Side-chain replacements in a minibinder against a bacterial NO VEIN domain protein

The target, a bacterial Protein NO VEIN C-terminal domain-containing protein, has the sequence: MQMIIESLRTIHKKHRLQDGDVSSHTKSAQLITSQWQQAVCKNKIEPEVRVSPENNERIDIVDYGENIAYELKVSGKNTHHEFYKDLIKVLTYNEYQETQNKITKLVFISEQDGIKSLSARLDSKFIQMLSANHKLSIELVSI

The starting design, a 65-residue minibinder, has the sequence: RAAARSEEEEEEEEEREELAFRPLEEFLASGSGGYADALDAFDEFFESDDRNPEVFAANLERIQQ

Modelled complex:
């Protein structure tokens, strides 16, 4: 987990320093995500993992060795909305998995302002419910 | 003008979004399954112009049944 996050921080920092004022956030986000996936996805770590056979939703990175999902939102905007979407994606993925293959941790990664905003709004009782009822822990990571 | 109305309008919009998140949290706590359908309902809520939390809650209730 630490190596995967540190690789992202290195890539993200390079793009901020090189681009200066990046007005096309969509292109930068796609490039950062792709470079991150190329840097870390080997062995049991897979990029762009399909959530369901019946739709095109994907998880950015799944570590099958640790049963951890990683989701990156480079923009710190709409992090509350994006978190719930990613949460539902992981729970959908788990509906198609046997118990030993279910994801047990969602690592949600965004810029500092987005993570700060999300942390202030999430109810601790809800997080406890996810752990108790879904065996899913949540980790919020700023970059 | 803009400061007062903008703040009130932002609070009302935020309240509508929070009204949607509570039914979603209750749905997830129920353990009913059907999360692919819930994902579709969630996208529909945020893609619609009116973002009606009552429609979203009704969709979750149908999935739970």
């Amino acid at each position: 987990m630490q190596m995967i996050i540190e690789s992202l921080r290195t890539i993200h920092k390079k793009h901020r320093l090189q681009d200066g004022d990046v007005s096309s956030h969509t292109k930068s986000a796609q490039l950062i995500t792709s470079q991150w996936q190329q840097a870390v996805c080997k062995n049991k770590i897979e990029p762009e993992v399909r959530v369901s056979p019946e739709n095109n939703e994907r998880i950015d990175i799944v570590d099958y060795g640790e049963n951890i999902a990683y989701e990156l939102k480079v923009s710190g905007k709409n992090t509350h909305h994006e978190f719930y979407k990613d949460l539902i994606k992981v729970l959908t993925y788990n509906e198609y998995q046997e118990t030993q293959n279910k994801i047990t941790k969602l690592v949600f990664i965004s810029e500092q302002d987005g993570i700060k905003s999300l942390s202030a709004r999430l109810d601790s009782k809800f997080i406890q419910m996810l752990s108790a009822n879904h065996k899913l822990s949540i980790e919020l990571v700023s970059i | 003008r803009a400061a007062a109305r903008s703040e009130e309008e932002e609070e009302e919009e935020e309240e509508r979004e929070e009204l949607a998140f509570r039914p979603l949290e209750e749905f997830l706590a129920s353990g009913s399954g059907g999360y692919a359908d819930a994902l579709d309902a969630f996208d529909e809520f945020f893609e619609s112009d009116d973002r009606n939390p009552e429609v979203f809650a009704a969709n979750l209730e149908r999935i739970q049944q």

The site is mostly helical. Target residues Y84, L87, I88, L91, F126 and M129 form a largely nonpolar surface, bordered by polar and charged residues including E57, H81, K85, E95, R121 and H134. The binder meets it with its first two helices. All complexes described here are modeled, and the binding outcomes are predictions drawn from them, not measurements.

Trial 1 makes A29L/Y35Q in the starting design. Binder A29 touches target M129, while Y35 lies against target L91, T92, E95 and H134. The pair is predicted to leave the binder binding less tightly. L29 adds nonpolar contacts, but Q35 loses H134, suggesting that the larger leucine cannot make up for the missing ring.

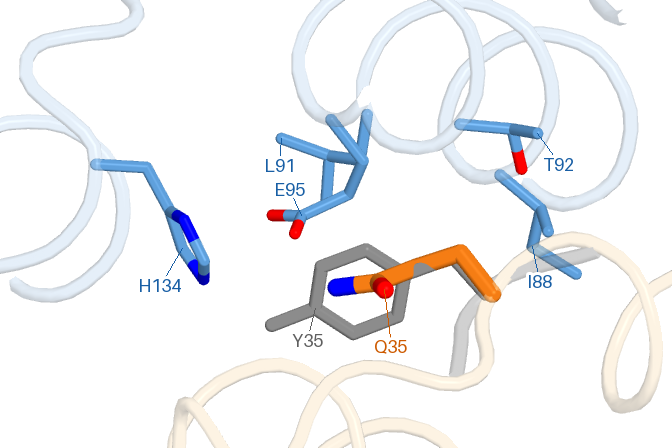
Y35Q beside target L91, T92, E95 and H134, with the old side chain gray, the new one orange and target residues blue. Each close-up shows one of several predicted models, with close polar atoms joined by dashes; only those that persist from model to model count as bonds in the text.

Trial 2 tests F21Y/L28Y. Binder F21 rests on target H80, H81 and Y84, and L28 on target L87, L91 and F126. In predicted binding, the variant is far inferior to the running best. No reliable complex emerges. Tyrosine may be too bulky or polar at position 28, although either replacement could be responsible.

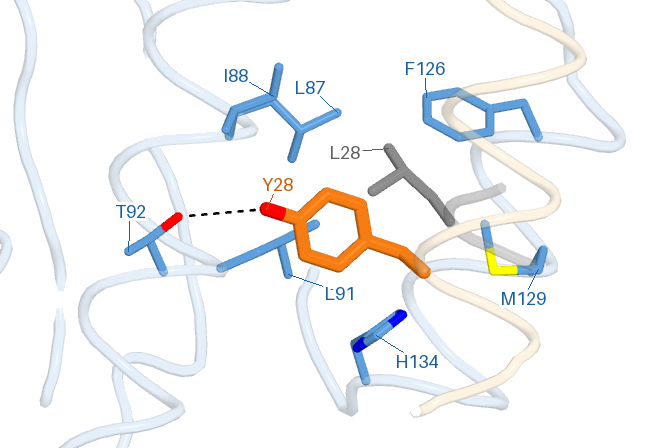
L28Y among target L87, L91, F126 and H134.

Trial 3, L24D/A29L, changes the binder leucine touching target Y84 and I88 and the alanine touching target M129. The mutant is expected to bind far less avidly than the running best. Its placement is uncertain, but burying an aspartate against nonpolar side chains is a plausible cost.

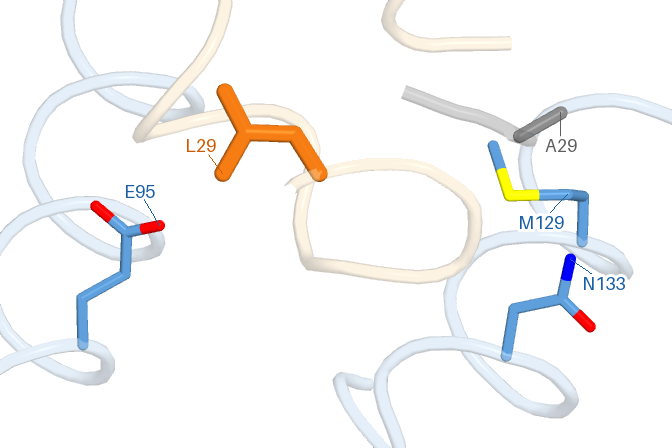
A29L laid onto the earlier design's pose, near target E95, M129 and N133.

Trial 4 introduces L24W/D43Y. Binder L24 contacts target Y84 and I88, and D43 forms a salt bridge with target K85 near the like-charged E57. The replacements are predicted to loosen binding greatly. The model settles on no dependable arrangement, perhaps because the larger rings crowd the interface.

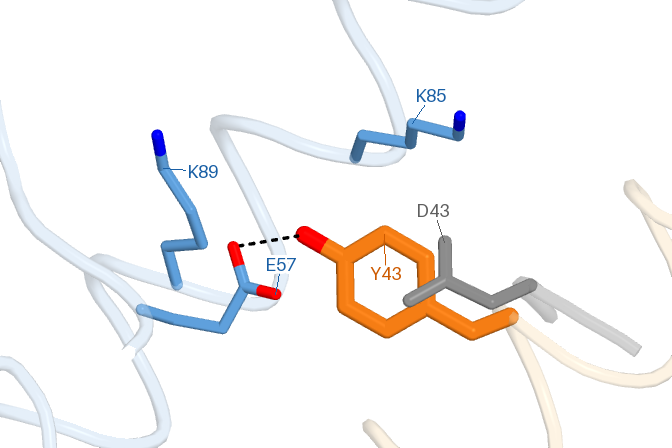
D43Y near target E57, K85 and K89.

Trial 5, L28Q/D43A, alters the binder's contact with target L87, L91 and F126 and its bridge to K85. In computed binding, it falls far below the running best. The new contacts cannot be assigned with confidence. Placing an amide in a nonpolar patch and removing a charge pair could both contribute.

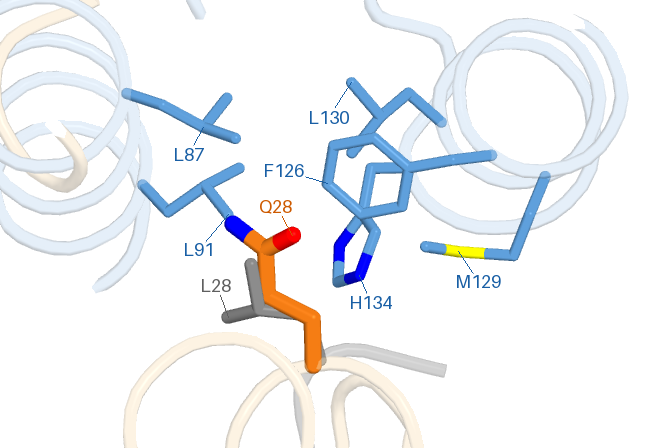
L28Q laid onto the earlier design's pose, among target L87, L91 and F126.

Trial 6 makes R1S/L28I/F42Y. Binder R1 has no stable contact, L28 touches target L87, L91 and F126, and F42 touches target H81, Y84, K85 and I88. The mutant is expected to bind more avidly than the running best, and all three replacements carry forward. I28 adds packing against target H134, while Y42 keeps the ring contacts and hydrogen bonds to the backbone and side chain of target H81. Either could explain the gain, since both preserve nonpolar packing while adding to it.

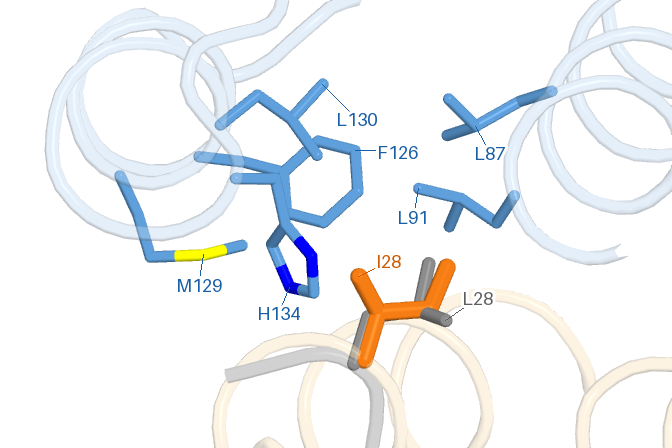
L28I among target L87, L91, F126 and H134.

Trial 7 tests L24V/D40Q. Binder L24 spans target Y84 and I88, whereas D40 makes no lasting contact. The pair is predicted to weaken binding. V24 reaches only Y84, and binder I28 loses target H134, so the shorter side chain may shift how the helix sits.

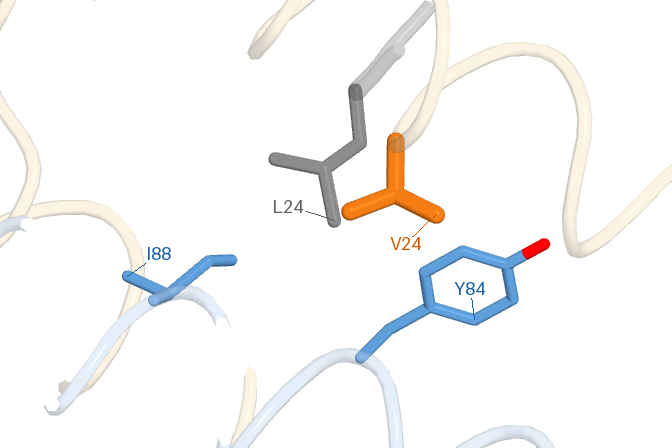
L24V beside target Y84 and I88.

Trial 8 introduces A38L/D43N. Binder A38 only grazes target I88, and D43 lies by target K85 and E57. In predicted binding, the variant is superior to the running best and takes its place. L38 packs against I88, and N43 hydrogen bonds to both E57 and K85. Elsewhere, binder E14 and E17 gain contacts with target R121. Fuller packing and relief of charge repulsion are both plausible reasons, and the trial does not separate them.

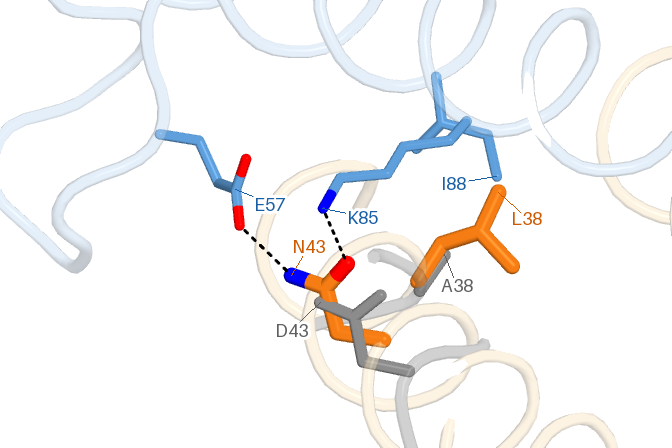
D43N and A38L with target E57, K85 and I88.

Trial 9, S6T/L24V, changes a binder loop residue without steady contacts and the leucine on target Y84 and I88. The mutant is expected to bind less avidly than the running best. This time V24 keeps I88 and loses Y84. Together with trial 7, this suggests that valine is too short to span both.

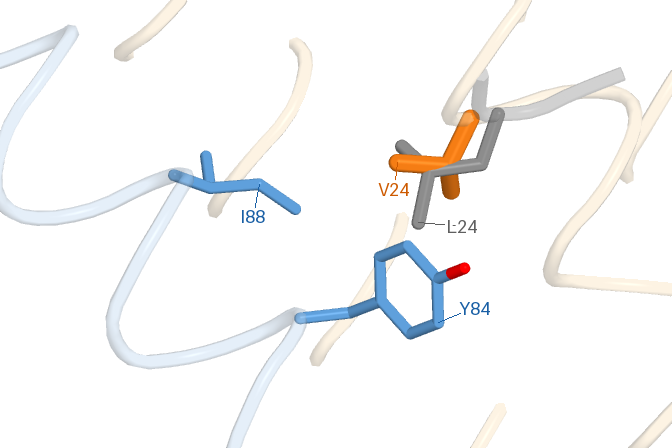
L24V with target Y84 and I88.

Trial 10 makes L19E/A58R in the binder's first and third helices, at positions with no consistent target contact. The pair is predicted to leave binding less tight. Neither new residue engages the target. Binder E14 and E17 lose their contacts, for no evident local reason.

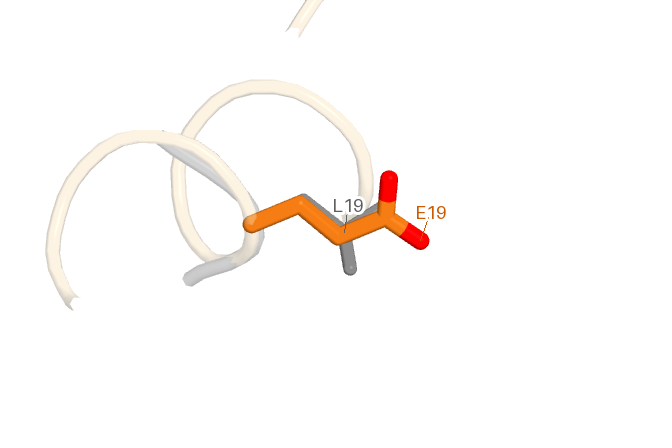
L19E, with no target residue close enough to draw.

Trial 11 tests N52D/E61D/Q64L in a binder loop and the third helix, again at residues without stable contacts. In modeled binding, it is inferior to the running best. The new residues stay off the interface, and although the E14 and E17 contacts disappear again, any effect appears indirect.

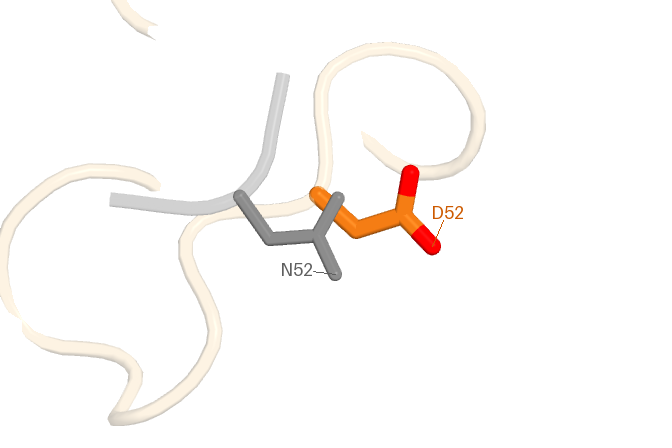
N52D, with no target residue within drawing range.

Trial 12 introduces E7P/E47A/Q64L. Of these binder residues, only E47 reaches the target, brushing K85. The mutant is expected to bind less avidly than the running best. None of the new side chains holds a contact. Proline may disturb the first helix, or the lost negative charge near K85 may matter.

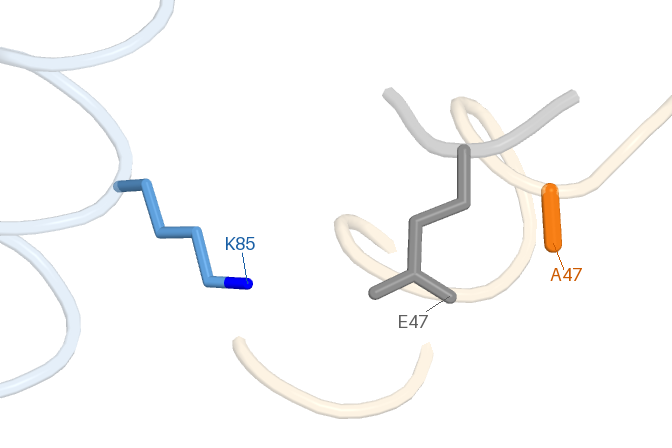
E47A near target K85.

Trial 13 makes E14I/F21M/E25I. Binder E14 touches target R121, F21 touches target H80, H81 and Y84, and E25 hydrogen bonds to Y84 and lies against target F126. The set is predicted to loosen binding. I14 disengages, M21 loses H81, and I25 retains only F126. These nonpolar side chains apparently cannot stand in for a flat ring and specific polar partners.

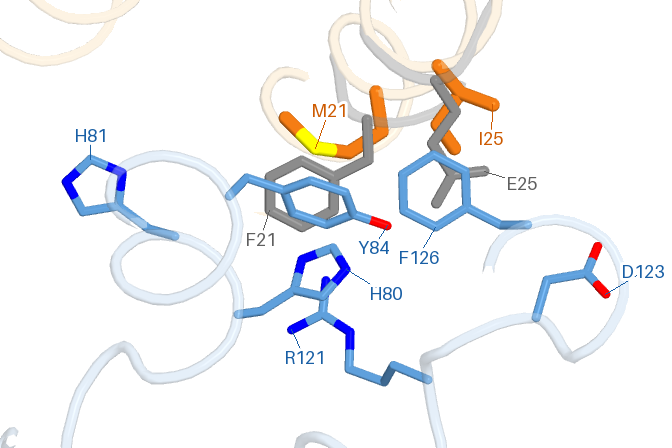
F21M and E25I with target H80, H81, Y84 and F126.

Trial 14, A2R/N59A, changes two binder residues that lack persistent target contacts. In predicted binding, it falls below the running best. Neither gains a partner. Some contacts with target R121 and N78 lapse elsewhere, but the cause is unclear.

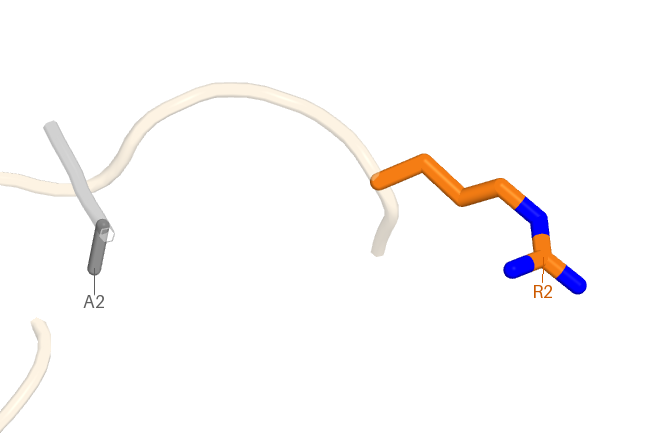
A2R, with the old binder laid onto the new pose and no target residue near enough to draw.

Trial 15 tests L39F/R51M. Binder L39 sits against target E57, I88 and K89, while R51 hydrogen bonds to target N78 and touches H81. The mutant is expected to bind far less avidly than the running best. F39 adds contact with target K85, but binder N43 loses its hydrogen bonds and M51 disengages. The ring may crowd out those bonds, compounding the loss of arginine.

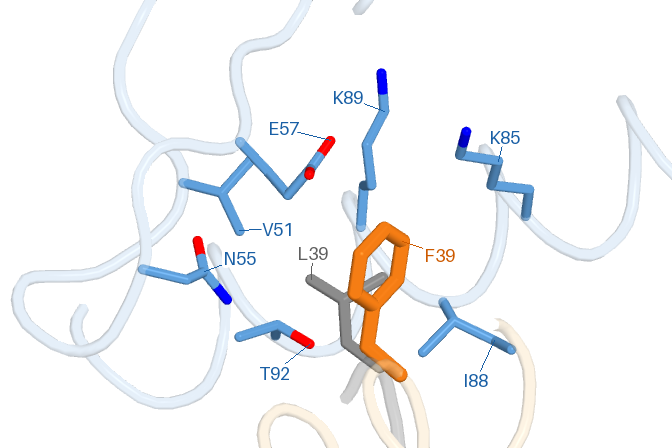
L39F among target E57, K85, I88 and K89.

Trial 16 introduces E17N/I28V/Y35R. Binder E17 contacts target H81 and R121, I28 contacts target L91, F126 and H134, and Y35 covers target L91, T92, E95 and H134. Binding is predicted to become much weaker. V28 keeps its position's contacts, but N17 loses the salt bridge to R121 and R35 retains only a backbone hydrogen bond to T92. Lost aromatic packing is a likely contributor.

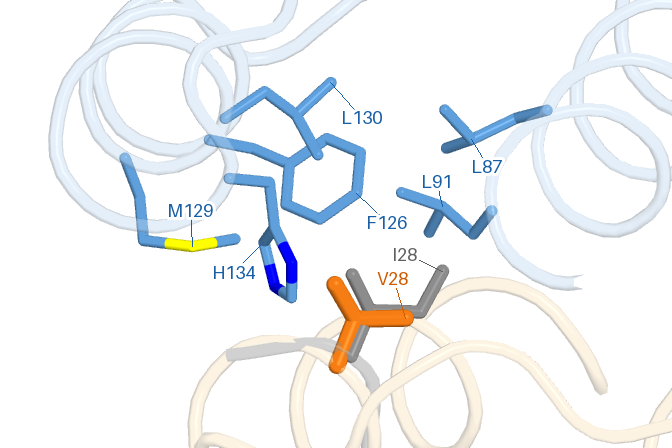
I28V among target L91, F126, M129 and H134.

Trial 17, E14Q/Y35Q, changes the binder glutamate on target R121 and the tyrosine on target L91, T92, E95 and H134. In computed binding, it is far inferior to the running best. Q14 makes no stable contact, and Q35 keeps the backbone hydrogen bonds but loses H134. This again suggests that the ring matters, although Y35 is never replaced alone.

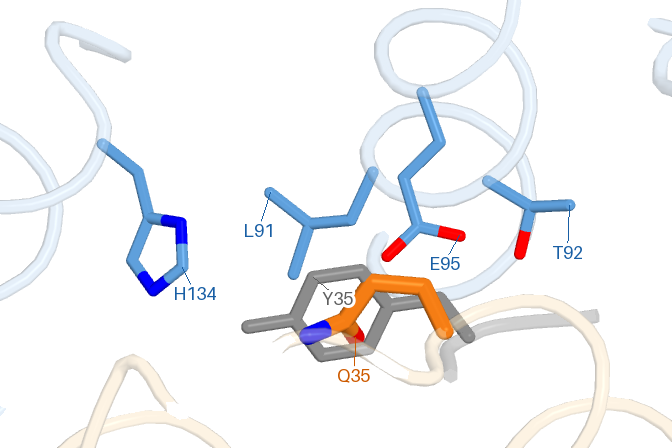
Y35Q with target L91, T92, E95 and H134.

Trial 18 makes E17N/F46Q/R51N. All three binder residues touch target H81; E17 also pairs with target R121, and F46 and R51 reach target N78. The mutant is expected to bind less avidly than the running best. N17 hydrogen bonds to H81, but Q46 only skims the surface and N51 loses contact. The new bond probably cannot repay the lost packing and salt bridge.

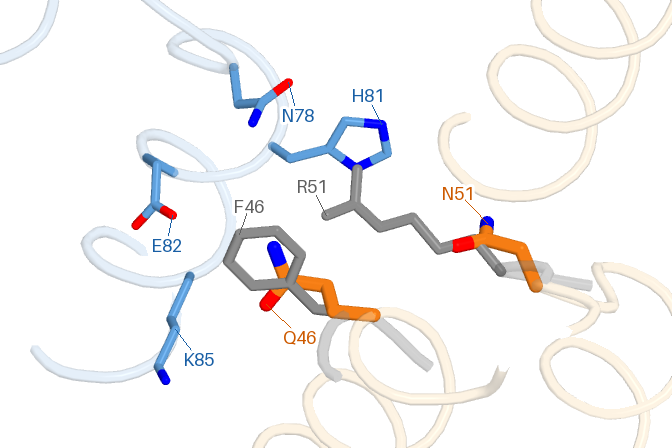
F46Q and R51N with target N78, H81, E82 and K85.

The best design overall comes from trial 8 and carries R1S/L28I/A38L/F42Y/D43N. It is predicted to bind far better than the starting design, with a confidently modeled interface.

Its sequence is: SAAARSEEEEEEEEEREELAFRPLEEFIASGSGGYADLLDAYNEFFESDDRNPEVFAANLERIQQ

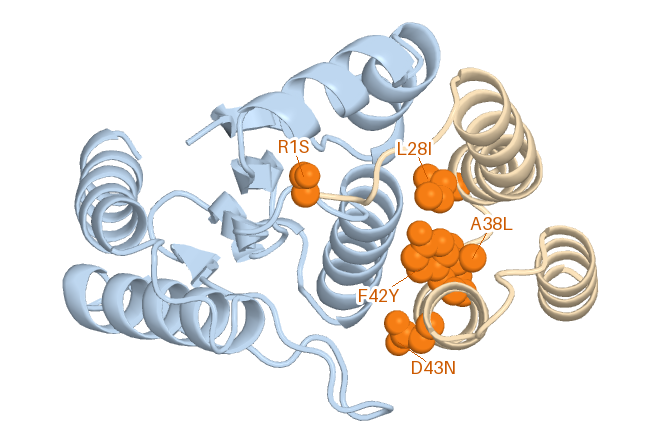
The final complex, with the target pale blue, the binder pale orange and side chains that differ from the start as orange spheres.

The predictions favor a closely fitted aliphatic center, with binder L24, L38 and L39 around target I88, and I28 against target L91, F126 and H134. Aromatic residues flank it: binder Y35 over target L91 and H134, and binder F21, Y42 and F46 around target H81. At the edge they favor neutral N43 between target E57 and K85, binder glutamates facing target R121, and R51 reaching target N78. Because replacements come in groups, each preference is an inference. The predictions argue against charged, shorter or much larger side chains at position 24, glutamine or tyrosine at 28, phenylalanine at 39, and removing the rings at 21, 35 and 46.